# Reading a Mixed-Charge Surface: A Nanobody against a Helix-Turn-Helix Protein

The target is a helix-turn-helix domain-containing protein from Actinomycetes, and the sequence shown may be one domain of it. Helix-turn-helix domains are best known for binding DNA. The binder is a nanobody, a single antibody domain that reaches its target mainly through three loops, CDR1, CDR2 and CDR3.

The chemical problem is a surface of mixed character. Acidic Glu58 and Asp62 lie near nonpolar Leu61, basic Arg8 lies beside nonpolar Val9 and Ile11, and a second basic residue, Arg53, is also in reach. A binder has to pair charges and cover greasy patches at once. Every structure and every effect on binding described here is a computed estimate, and none has been tested at the bench.

Target: MTRSNARRVVIGSMTIEDVMADLGIARSTFYEWRAKNRAPRCRRLPNGKIRVRIADYESWLDSLSEEAA

Starting nanobody: QVQLVESGGGLVQAGGSLRLSCAASGRTSIIRTMGWFRQAPGKEREFVAAITRSLGSTYYADSVKGRFTISRDNAKNTVYLQMNSLKPEDTAVYYCAASTKYLDYIEEEDFDYWGQGTQVTVSS

Modelled complex:
Amino acid sequence: MTRSNARRVVIGSMTIEDVMADLGIARSTFYEWRAKNRAPRCRRLPNGKIRVRIADYESWLDSLSEEAA
Amino acid sequence: QVQLVESGGGLVQAGGSLRLSCAASGRTSIIRTMGWFRQAPGKEREFVAAITRSLGSTYYADSVKGRFTISRDNAKNTVYLQMNSLKPEDTAVYYCAASTKYLDYIEEEDFDYWGQGTQVTVSS
Repeated sequence: MTRSNARRVVIGSMTIEDVMADLGIARSTFYEWRAKNRAPRCRRLPNGKIRVRIADYESWLDSLSEEAA
Repeated sequence: QVQLVESGGGLVQAGGSLRLSCAASGRTSIIRTMGWFRQAPGKEREFVAAITRSLGSTYYADSVKGRFTISRDNAKNTVYLQMNSLKPEDTAVYYCAASTKYLDYIEEEDFDYWGQGTQVTVSS
């Protein structure tokens, strides 16, 4: 494994608010999807806040593609 | 299964601009991330910029932020790198690369397909 540079680019994660804004949905809709296991994978921080890895969000968006199905 | 072909390289004066293109062909539906790396003589190949398929999110190395812009067209098979305010230290072979994954951080090892490279030379 080559760790060529100490300044590699980190892609990061989104808040629930970021996801809601991107999808154009209400908070209640997001939590309804989450309760039914139809939302992107989430991670809970020690302070209780929820984060969504951008990679997981993009993978989840791909899984919704009707063209691929 | 994926072929990448770069174009747009050349010689340009410092302060000038150049636009690189990368056309993807073959089984392009598996590509999740496309980007550019560069390698100057005697140096390791380094990341320049990347763009993702689903969100179209863009990421840049610190050395090029504010000067370079990565984009893609509506067909999503071609990626561009607009390079403005070029400096002699931008001189390198620029490689187009594609990954079948969405990444948490950019690592050269995660890119599965590579173009042949195009030379960019910035004279002072």

Residues are numbered sequentially along each chain shown, not by an antibody scheme. In the starting model, CDR2 lies mostly along the target's Glu58, Leu61 and Asp62, while CDR3 spans from Asp62 to Arg8. This design is the first incumbent; each candidate below is compared with the incumbent of the moment.

## The tip of CDR3

What happens with glutamate in place of the binder's Asp104, which keeps the negative charge but lengthens the side chain?

Prediction: This replacement is expected to hurt, and the incumbent stays. Asp104 forms a salt bridge with the target's Arg53, and its backbone hydrogen-bonds with the backbone of Ile11. The model cannot place the glutamate variant with confidence, so its new contacts are unknown. As charge is kept, the added length is a plausible cause.

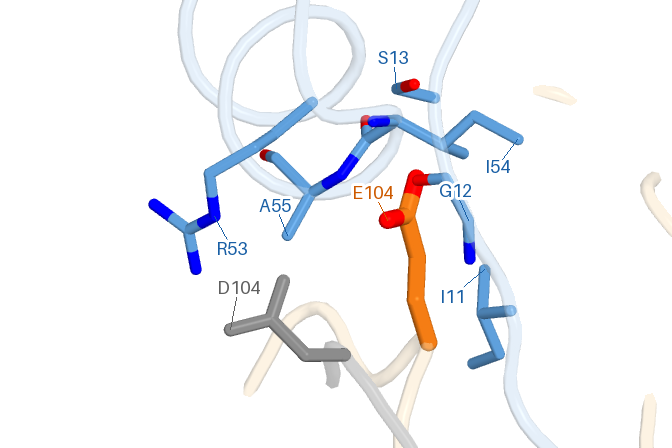
Glutamate in place of the binder's Asp104, laid onto the earlier design's pose, with the old side chain gray, the new one orange and target residues Ile11, Gly12, Ser13, Arg53, Ile54 and Ala55 blue. Here and below, any dashes link polar atoms that lie close in one sampled model; the discussion ignores those that don't recur across predictions.

Two positions earlier in the same loop, how does histidine fare in place of Tyr102?

Prediction: The change is predicted to be damaging, so Tyr102 remains. The tyrosine packs against the target's Ala55, Glu58, Ser59 and Asp62 and hydrogen-bonds to Asp62. No reliable placement emerges for histidine. Its smaller ring probably covers less of this surface.

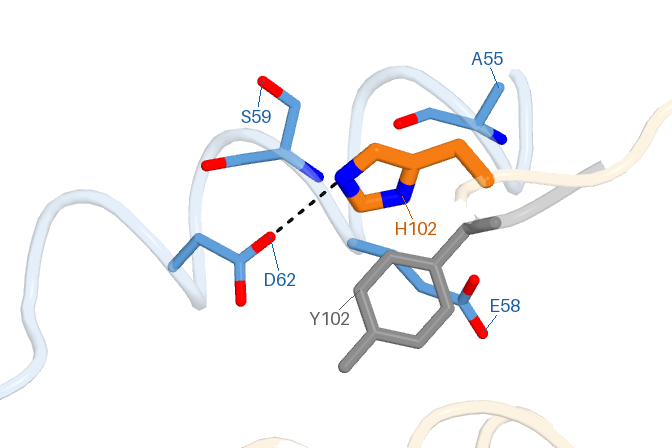
Histidine in place of the binder's Tyr102, with target residues Ala55, Glu58, Ser59 and Asp62 drawn.

Back at Asp104, what if leucine takes its place, exchanging a charge for a nonpolar side chain?

Prediction: Leucine is predicted to destabilize the complex, and the incumbent is unchanged. Asp104 pairs with the target's basic Arg53, and an uncharged side chain cannot form that salt bridge. This loss is the likely reason, although the variant's own pose is too uncertain to read.

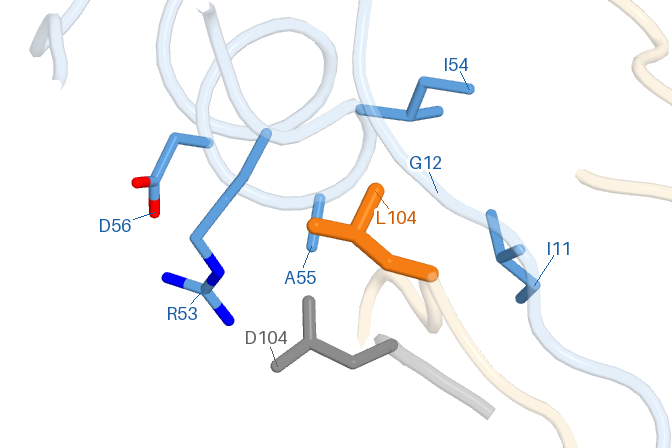
Leucine in place of the binder's Asp104, laid onto the earlier design's pose, with target residues Ile11, Gly12, Arg53, Ile54, Ala55 and Asp56 drawn.

## CDR2 beside the acidic helix

Now consider arginine in place of the binder's Ser54, a small polar residue exchanged for a long, positively charged one. Help or harm?

Prediction: This replacement is expected to help, by a large margin, and Arg54 is carried forward. Ser54 only packs against the target's Glu58 and Leu61. Arg54 keeps both contacts, adds packing and a salt bridge with Asp62, hydrogen-bonds to Ser65, and makes a backbone hydrogen bond to Glu58. Nearby, the binder's Arg53 gains a backbone hydrogen bond to Glu58, while Leu55 exchanges its packing on Glu58 and Leu61 for Met14 and Ile54. Positive charge facing an acidic surface is the likely benefit.

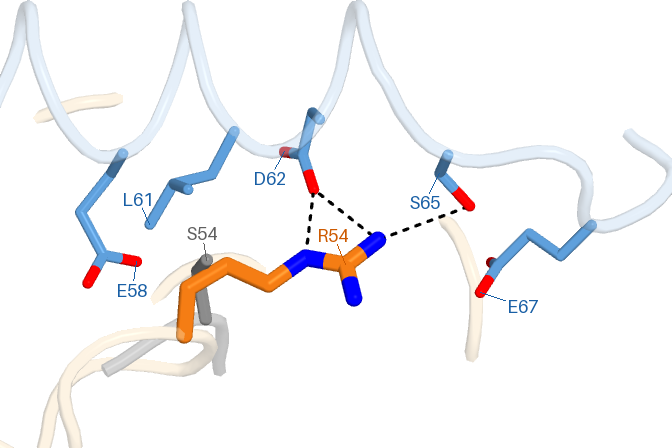
Arginine in place of the binder's Ser54, with target residues Glu58, Leu61, Asp62, Ser65 and Glu67 drawn.

## From CDR2 to the far side of CDR3

Two tyrosines change together: histidine in place of Tyr59 in CDR2, and methionine in place of Tyr105 in CDR3. What does the pair do?

Prediction: Together they are predicted to be severely damaging, and neither is kept. Tyr59 packs on the target's Val9 and Ile11, and its side chain hydrogen-bonds to the backbone of Ile11. Tyr105 packs on Arg8 and Val10. The pair yields no trustworthy pose. Polar histidine may suit the nonpolar Val9 and Ile11 poorly, but the harm cannot be divided between the two edits.

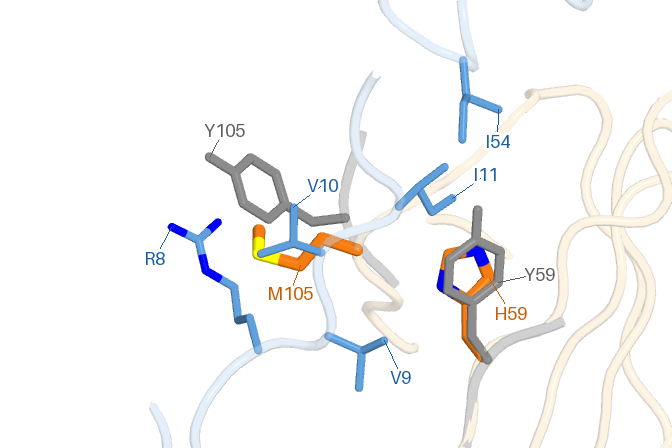
Methionine in place of Tyr105 and histidine in place of Tyr59, laid onto the earlier design's pose, with target residues Arg8, Val9, Val10, Ile11 and Ile54 drawn.

The next candidate places isoleucine for Ser29 in CDR1 and tyrosine for Glu107 in CDR3. Can the interface absorb both?

Prediction: The pair is expected to hurt badly, and the incumbent stands. Ser29 makes only slight contact with the target's Ala69, whereas Glu107 packs on Arg8 and forms a salt bridge with it. Tyrosine lacks the negative charge for that bridge, a likely contributor. Still, the edits are not separated, and the new arrangement is unresolved.

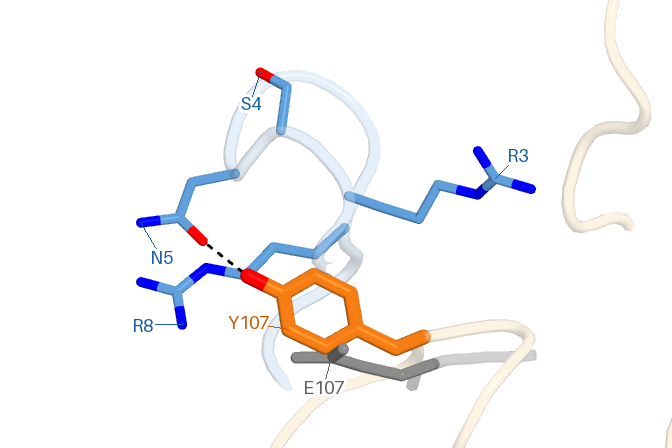
Tyrosine in place of the binder's Glu107, with target residues Arg3, Ser4, Asn5 and Arg8 drawn.

What follows from leucine in place of Tyr59 combined with glycine in place of Tyr102?

Prediction: This double replacement is predicted to destabilize the complex strongly and is not adopted. Glycine has no side chain to replace Tyr102's packing on Ala55, Glu58, Ser59 and Asp62 or its hydrogen bond to Asp62, which plausibly accounts for some of the loss. Leucine also gives up Tyr59's hydrogen bond to the Ile11 backbone. With the modelled pose in doubt, the shares remain unknown.

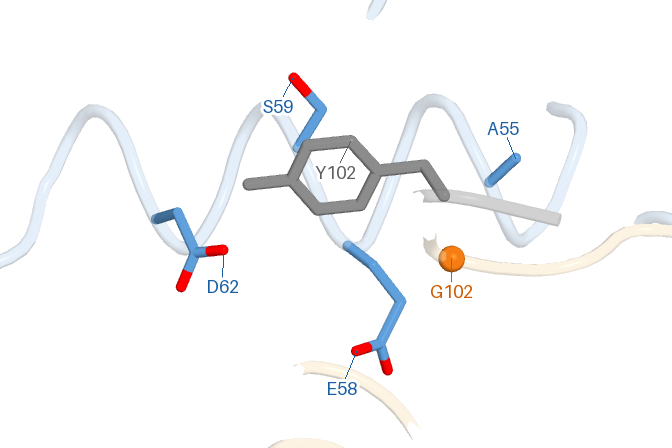
Glycine in place of the binder's Tyr102, laid onto the earlier design's pose, with target residues Ala55, Glu58, Ser59 and Asp62 drawn.

## The middle of CDR2

Ser57 is small. What does tryptophan, the largest of the standard side chains, do in its place?

Prediction: Tryptophan is expected to hurt greatly here, so Ser57 stays. The serine just grazes the target's Ile54, and the model offers no dependable position for its replacement. With Leu55 and Tyr59 as neighbors, the large ring may lack room.

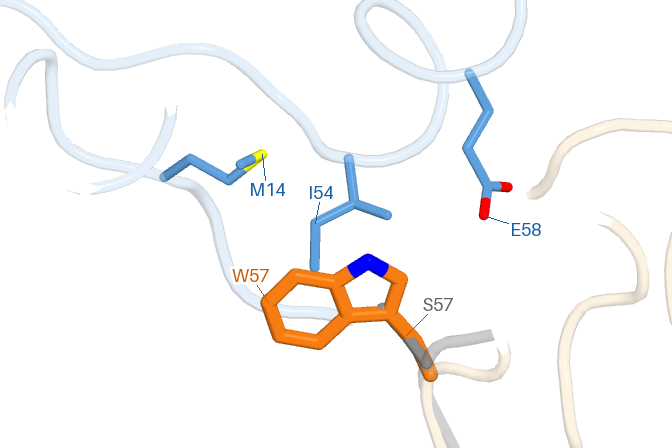
Tryptophan in place of the binder's Ser57, with target residues Met14, Ile54 and Glu58 drawn.

## CDR3 from Tyr102 to Tyr105

Leucine replaces Tyr102 while glycine replaces Asp104. How does the loop cope?

Prediction: The combination is predicted to be highly damaging, and both original residues remain. It removes Tyr102's hydrogen bond to the target's Asp62 and Asp104's salt bridge with Arg53. Losing these polar partners is a reasonable explanation, but the candidate cannot say which edit matters more, and its contacts are not confidently modelled.

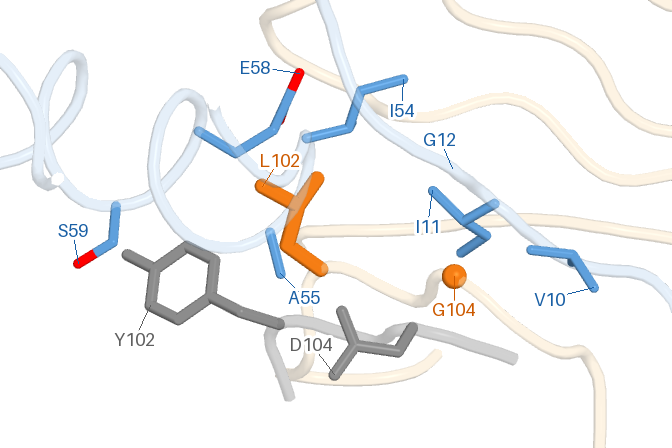
Leucine in place of Tyr102 and glycine in place of Asp104, laid onto the earlier design's pose, with target residues Val10, Ile11, Gly12, Ile54, Ala55, Glu58 and Ser59 drawn.

What if phenylalanine replaces Leu103 and leucine replaces Tyr105, in effect moving an aromatic ring along the loop?

Prediction: This pair is expected to hurt severely and goes no further. Leu103 makes only light contact with the target's Ile11 and Ala55, while Tyr105 packs on Arg8 and Val10. Loss of the aromatic ring at 105 may contribute, but the extra bulk at 103 is not ruled out. The variant's pose is unreliable.

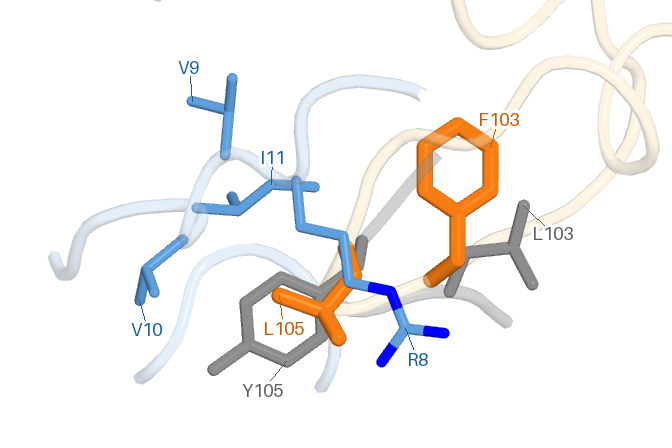
Leucine in place of Tyr105 and phenylalanine in place of Leu103, with target residues Arg8, Val9, Val10 and Ile11 drawn.

Histidine in place of Tyr102 returns, this time with Arg54 present. Does the new setting alter the answer?

Prediction: It is again predicted to be damaging, now by a large margin, and Tyr102 is retained. The tyrosine's contacts with Ala55, Glu58, Ser59 and Asp62 are the same as before, and histidine again lacks a confident placement. Its smaller ring remains the plausible cause; the contacts do not show why the penalty grows.

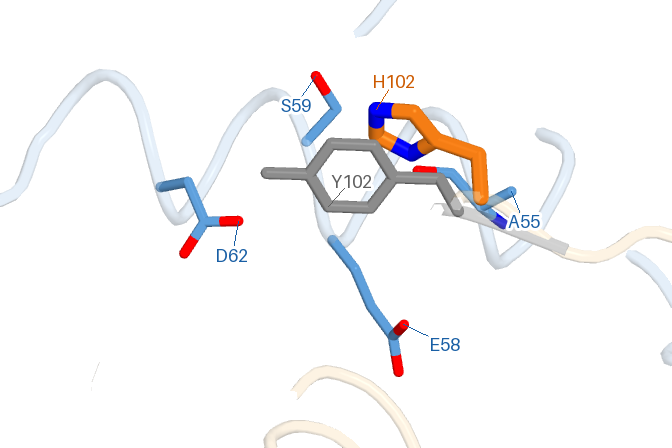
Histidine in place of the binder's Tyr102, with target residues Ala55, Glu58, Ser59 and Asp62 drawn.

How does aspartate, alone, perform in place of Leu103?

Prediction: Aspartate is predicted to destabilize the complex markedly, leaving the incumbent as it was. Leu103 sits lightly against the target's nonpolar Ile11 and Ala55. A negative charge is probably unwelcome there, although the replacement's actual position is unclear.

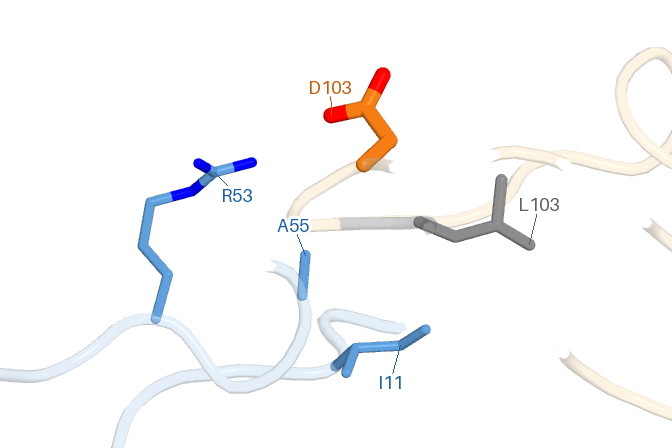
Aspartate in place of the binder's Leu103, laid onto the earlier design's pose, with target residues Ile11, Arg53 and Ala55 drawn.

## CDR2 from Glu58 to Val9

Asparagine in place of Thr52 keeps a polar side chain. Is that enough?

Prediction: The replacement is expected to hurt substantially, and Thr52 stays. Threonine packs on the target's Glu58 and hydrogen-bonds to it. Asparagine is also able to hydrogen-bond, so polarity alone does not explain the result, and without a confident pose the cause remains open.

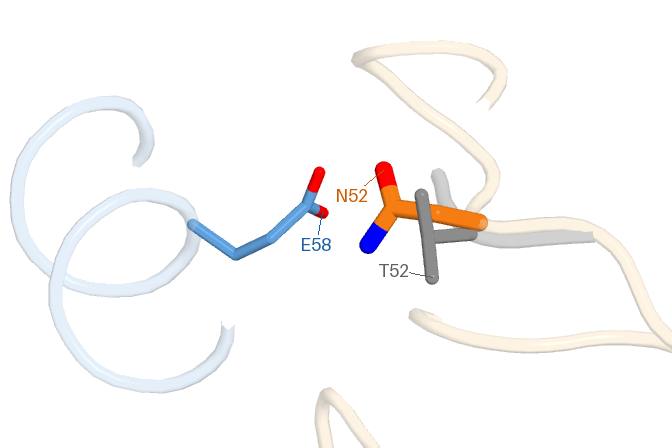
Asparagine in place of the binder's Thr52, laid onto the earlier design's pose, with target residue Glu58 drawn.

What do two nonpolar replacements achieve together, isoleucine for Leu55 and valine for Tyr59?

Prediction: The pair is predicted to be advantageous, and both edits are carried forward. Ile55 keeps its predecessor's packing on Met14, Ile54 and Tyr57 and its backbone hydrogen bond to Glu58, but leaves Asp22. Val59 still packs on Val9 and Ile11 without Tyr59's hydrogen bond to the Ile11 backbone. Ser57 gains packing on Ile54, while Glu107 loses its packing on Arg8. Nonpolar side chains suit these nonpolar neighbors, but neither edit can claim the gain alone.

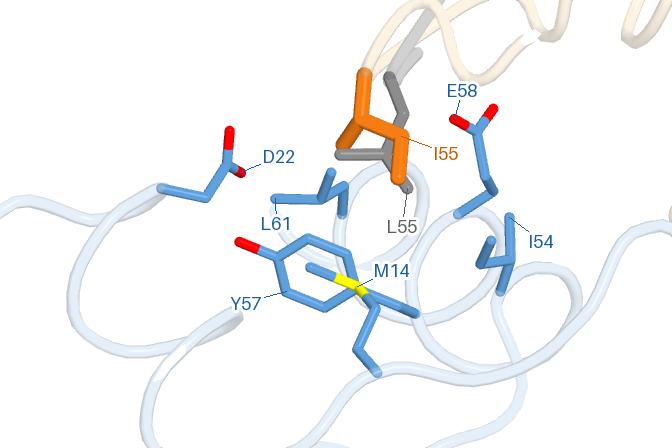
Isoleucine in place of the binder's Leu55, with target residues Met14, Asp22, Ile54, Tyr57, Glu58 and Leu61 drawn.

## Position 105, then position 55

Phenylalanine in place of Tyr105 removes only the hydroxyl group. Does it matter?

Prediction: The replacement is predicted to be tolerated, with binding about the same, and the incumbent keeps Tyr105. Tyrosine's packing on Arg8 and Val10 gives way to light touches on Val9, Val10 and Ile11. The aromatic ring, present in both, may be what counts more than the hydroxyl.

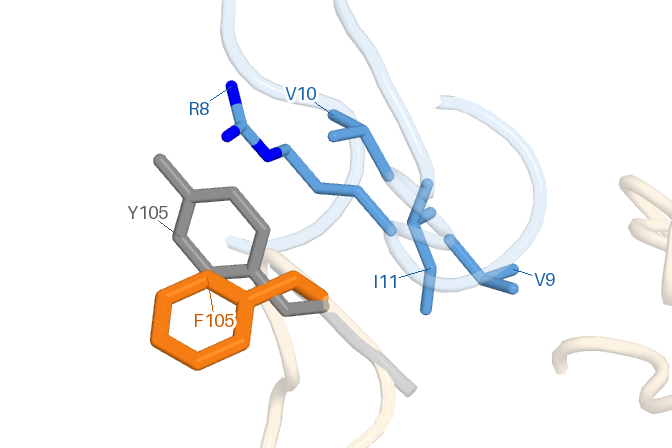
Phenylalanine in place of the binder's Tyr105, with target residues Arg8, Val9, Val10 and Ile11 drawn.

Leucine now goes back in place of Ile55, accompanied by serine in place of Asp110 in CDR3. What is the effect?

Prediction: Together they are expected to hurt, and neither is adopted. Leu55 keeps all of Ile55's contacts and even adds packing on Glu58, while position 110 has no steady target contact before or after. The contacts therefore do not explain the result, and the two edits remain entangled.

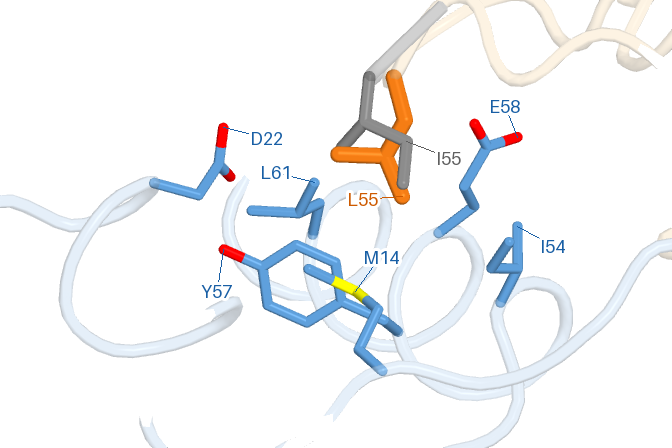
Leucine in place of the binder's Ile55, with target residues Met14, Asp22, Ile54, Tyr57, Glu58 and Leu61 drawn.

## Position 57 between Ile11 and Ile54

Tryptophan in place of Ser57 appears once more, now beside Ile55 and Val59. What is the verdict in this setting?

Prediction: Here it is predicted to stabilize the complex, and Trp57 is carried forward. Ser57 packs only on Ile54; Trp57 packs on Ile11, Met14 and Ile54, and its side chain hydrogen-bonds to the backbone of Ile11. Thr52 gains packing on Glu58, while Ile55 gives up Ile54. The smaller Val59 may leave room for the large ring, though Ile55 arrived with it and could also matter.

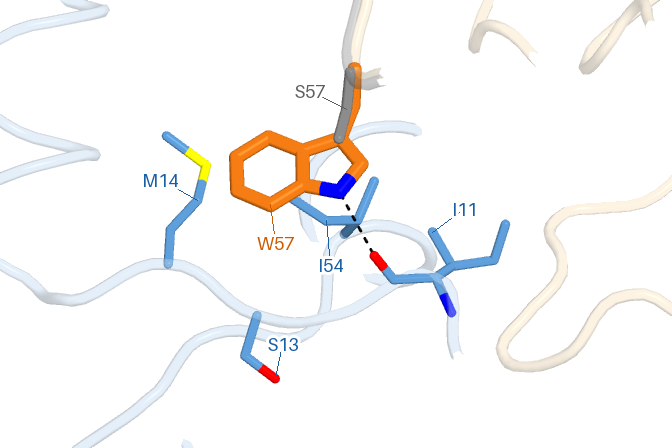
Tryptophan in place of the binder's Ser57, with target residues Ile11, Ser13, Met14 and Ile54 drawn.

Could a smaller, polar side chain serve as well, with asparagine in place of Trp57?

Prediction: Asparagine is predicted to be damaging, and Trp57 holds its place. The replacement packs only on Ile54, losing Ile11 and Met14 along with the hydrogen bond to the Ile11 backbone. Ile55 regains packing on Ile54, but this does not compensate. Asparagine's smaller size probably explains the reduced coverage.

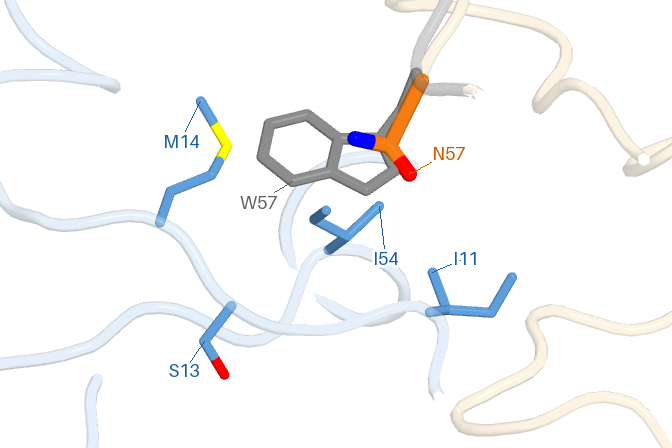
Asparagine in place of the binder's Trp57, with target residues Ile11, Ser13, Met14 and Ile54 drawn.

## The resulting design

The overall best is the incumbent with Arg54, Ile55, Trp57 and Val59, all in CDR2. It is predicted to bind far better than the starting nanobody, and its interface is modelled with confidence.

Final nanobody: QVQLVESGGGLVQAGGSLRLSCAASGRTSIIRTMGWFRQAPGKEREFVAAITRRIGWTVYADSVKGRFTISRDNAKNTVYLQMNSLKPEDTAVYYCAASTKYLDYIEEEDFDYWGQGTQVTVSS

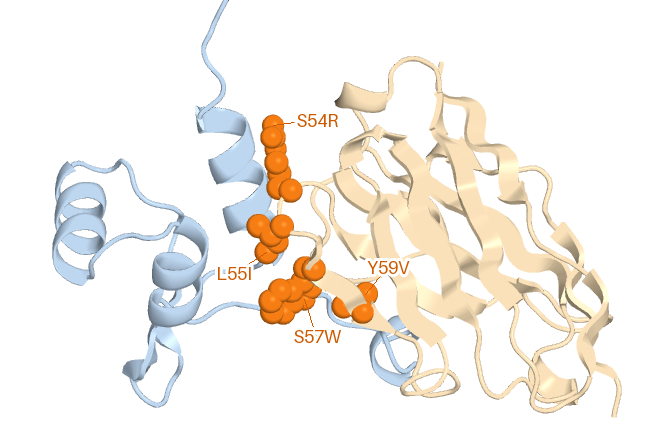
The whole final complex, with the target pale blue, the binder pale orange and the side chains that differ from the start shown as orange spheres.

## What this target wants from a binder

Against the acidic Glu58 and Asp62, the predictions favor a long, positive side chain at binder position 54, where arginine brings a large gain. They also favor threonine over asparagine at 52, for reasons the contacts leave open.

Over Ile11, Met14 and Ile54, they favor a broad aromatic side chain at 57, but only in the right company: tryptophan fails beside Leu55 and Tyr59 and succeeds beside Ile55 and Val59. Those two nonpolar residues are favored as a pair; their separate merits are unknown.

In CDR3, the predictions favor tyrosine at 102, where histidine fails twice on its own. Position 104 favors aspartate, with both its charge and its length: glutamate and leucine each do worse. An aromatic ring seems to suit 105, since phenylalanine matches tyrosine, while methionine and leucine fail only in company with other edits. Glutamate at 107 pairs sensibly with Arg8, though its importance is not isolated.

The clearest things to avoid are a negative charge at 103, a shrunken side chain at 102 and the loss of charge at 104. Phe47 and Ile106, which cover Val9, and Arg32, which pairs with Asp62, are never varied, so keeping them is the cautious choice, not a tested lesson.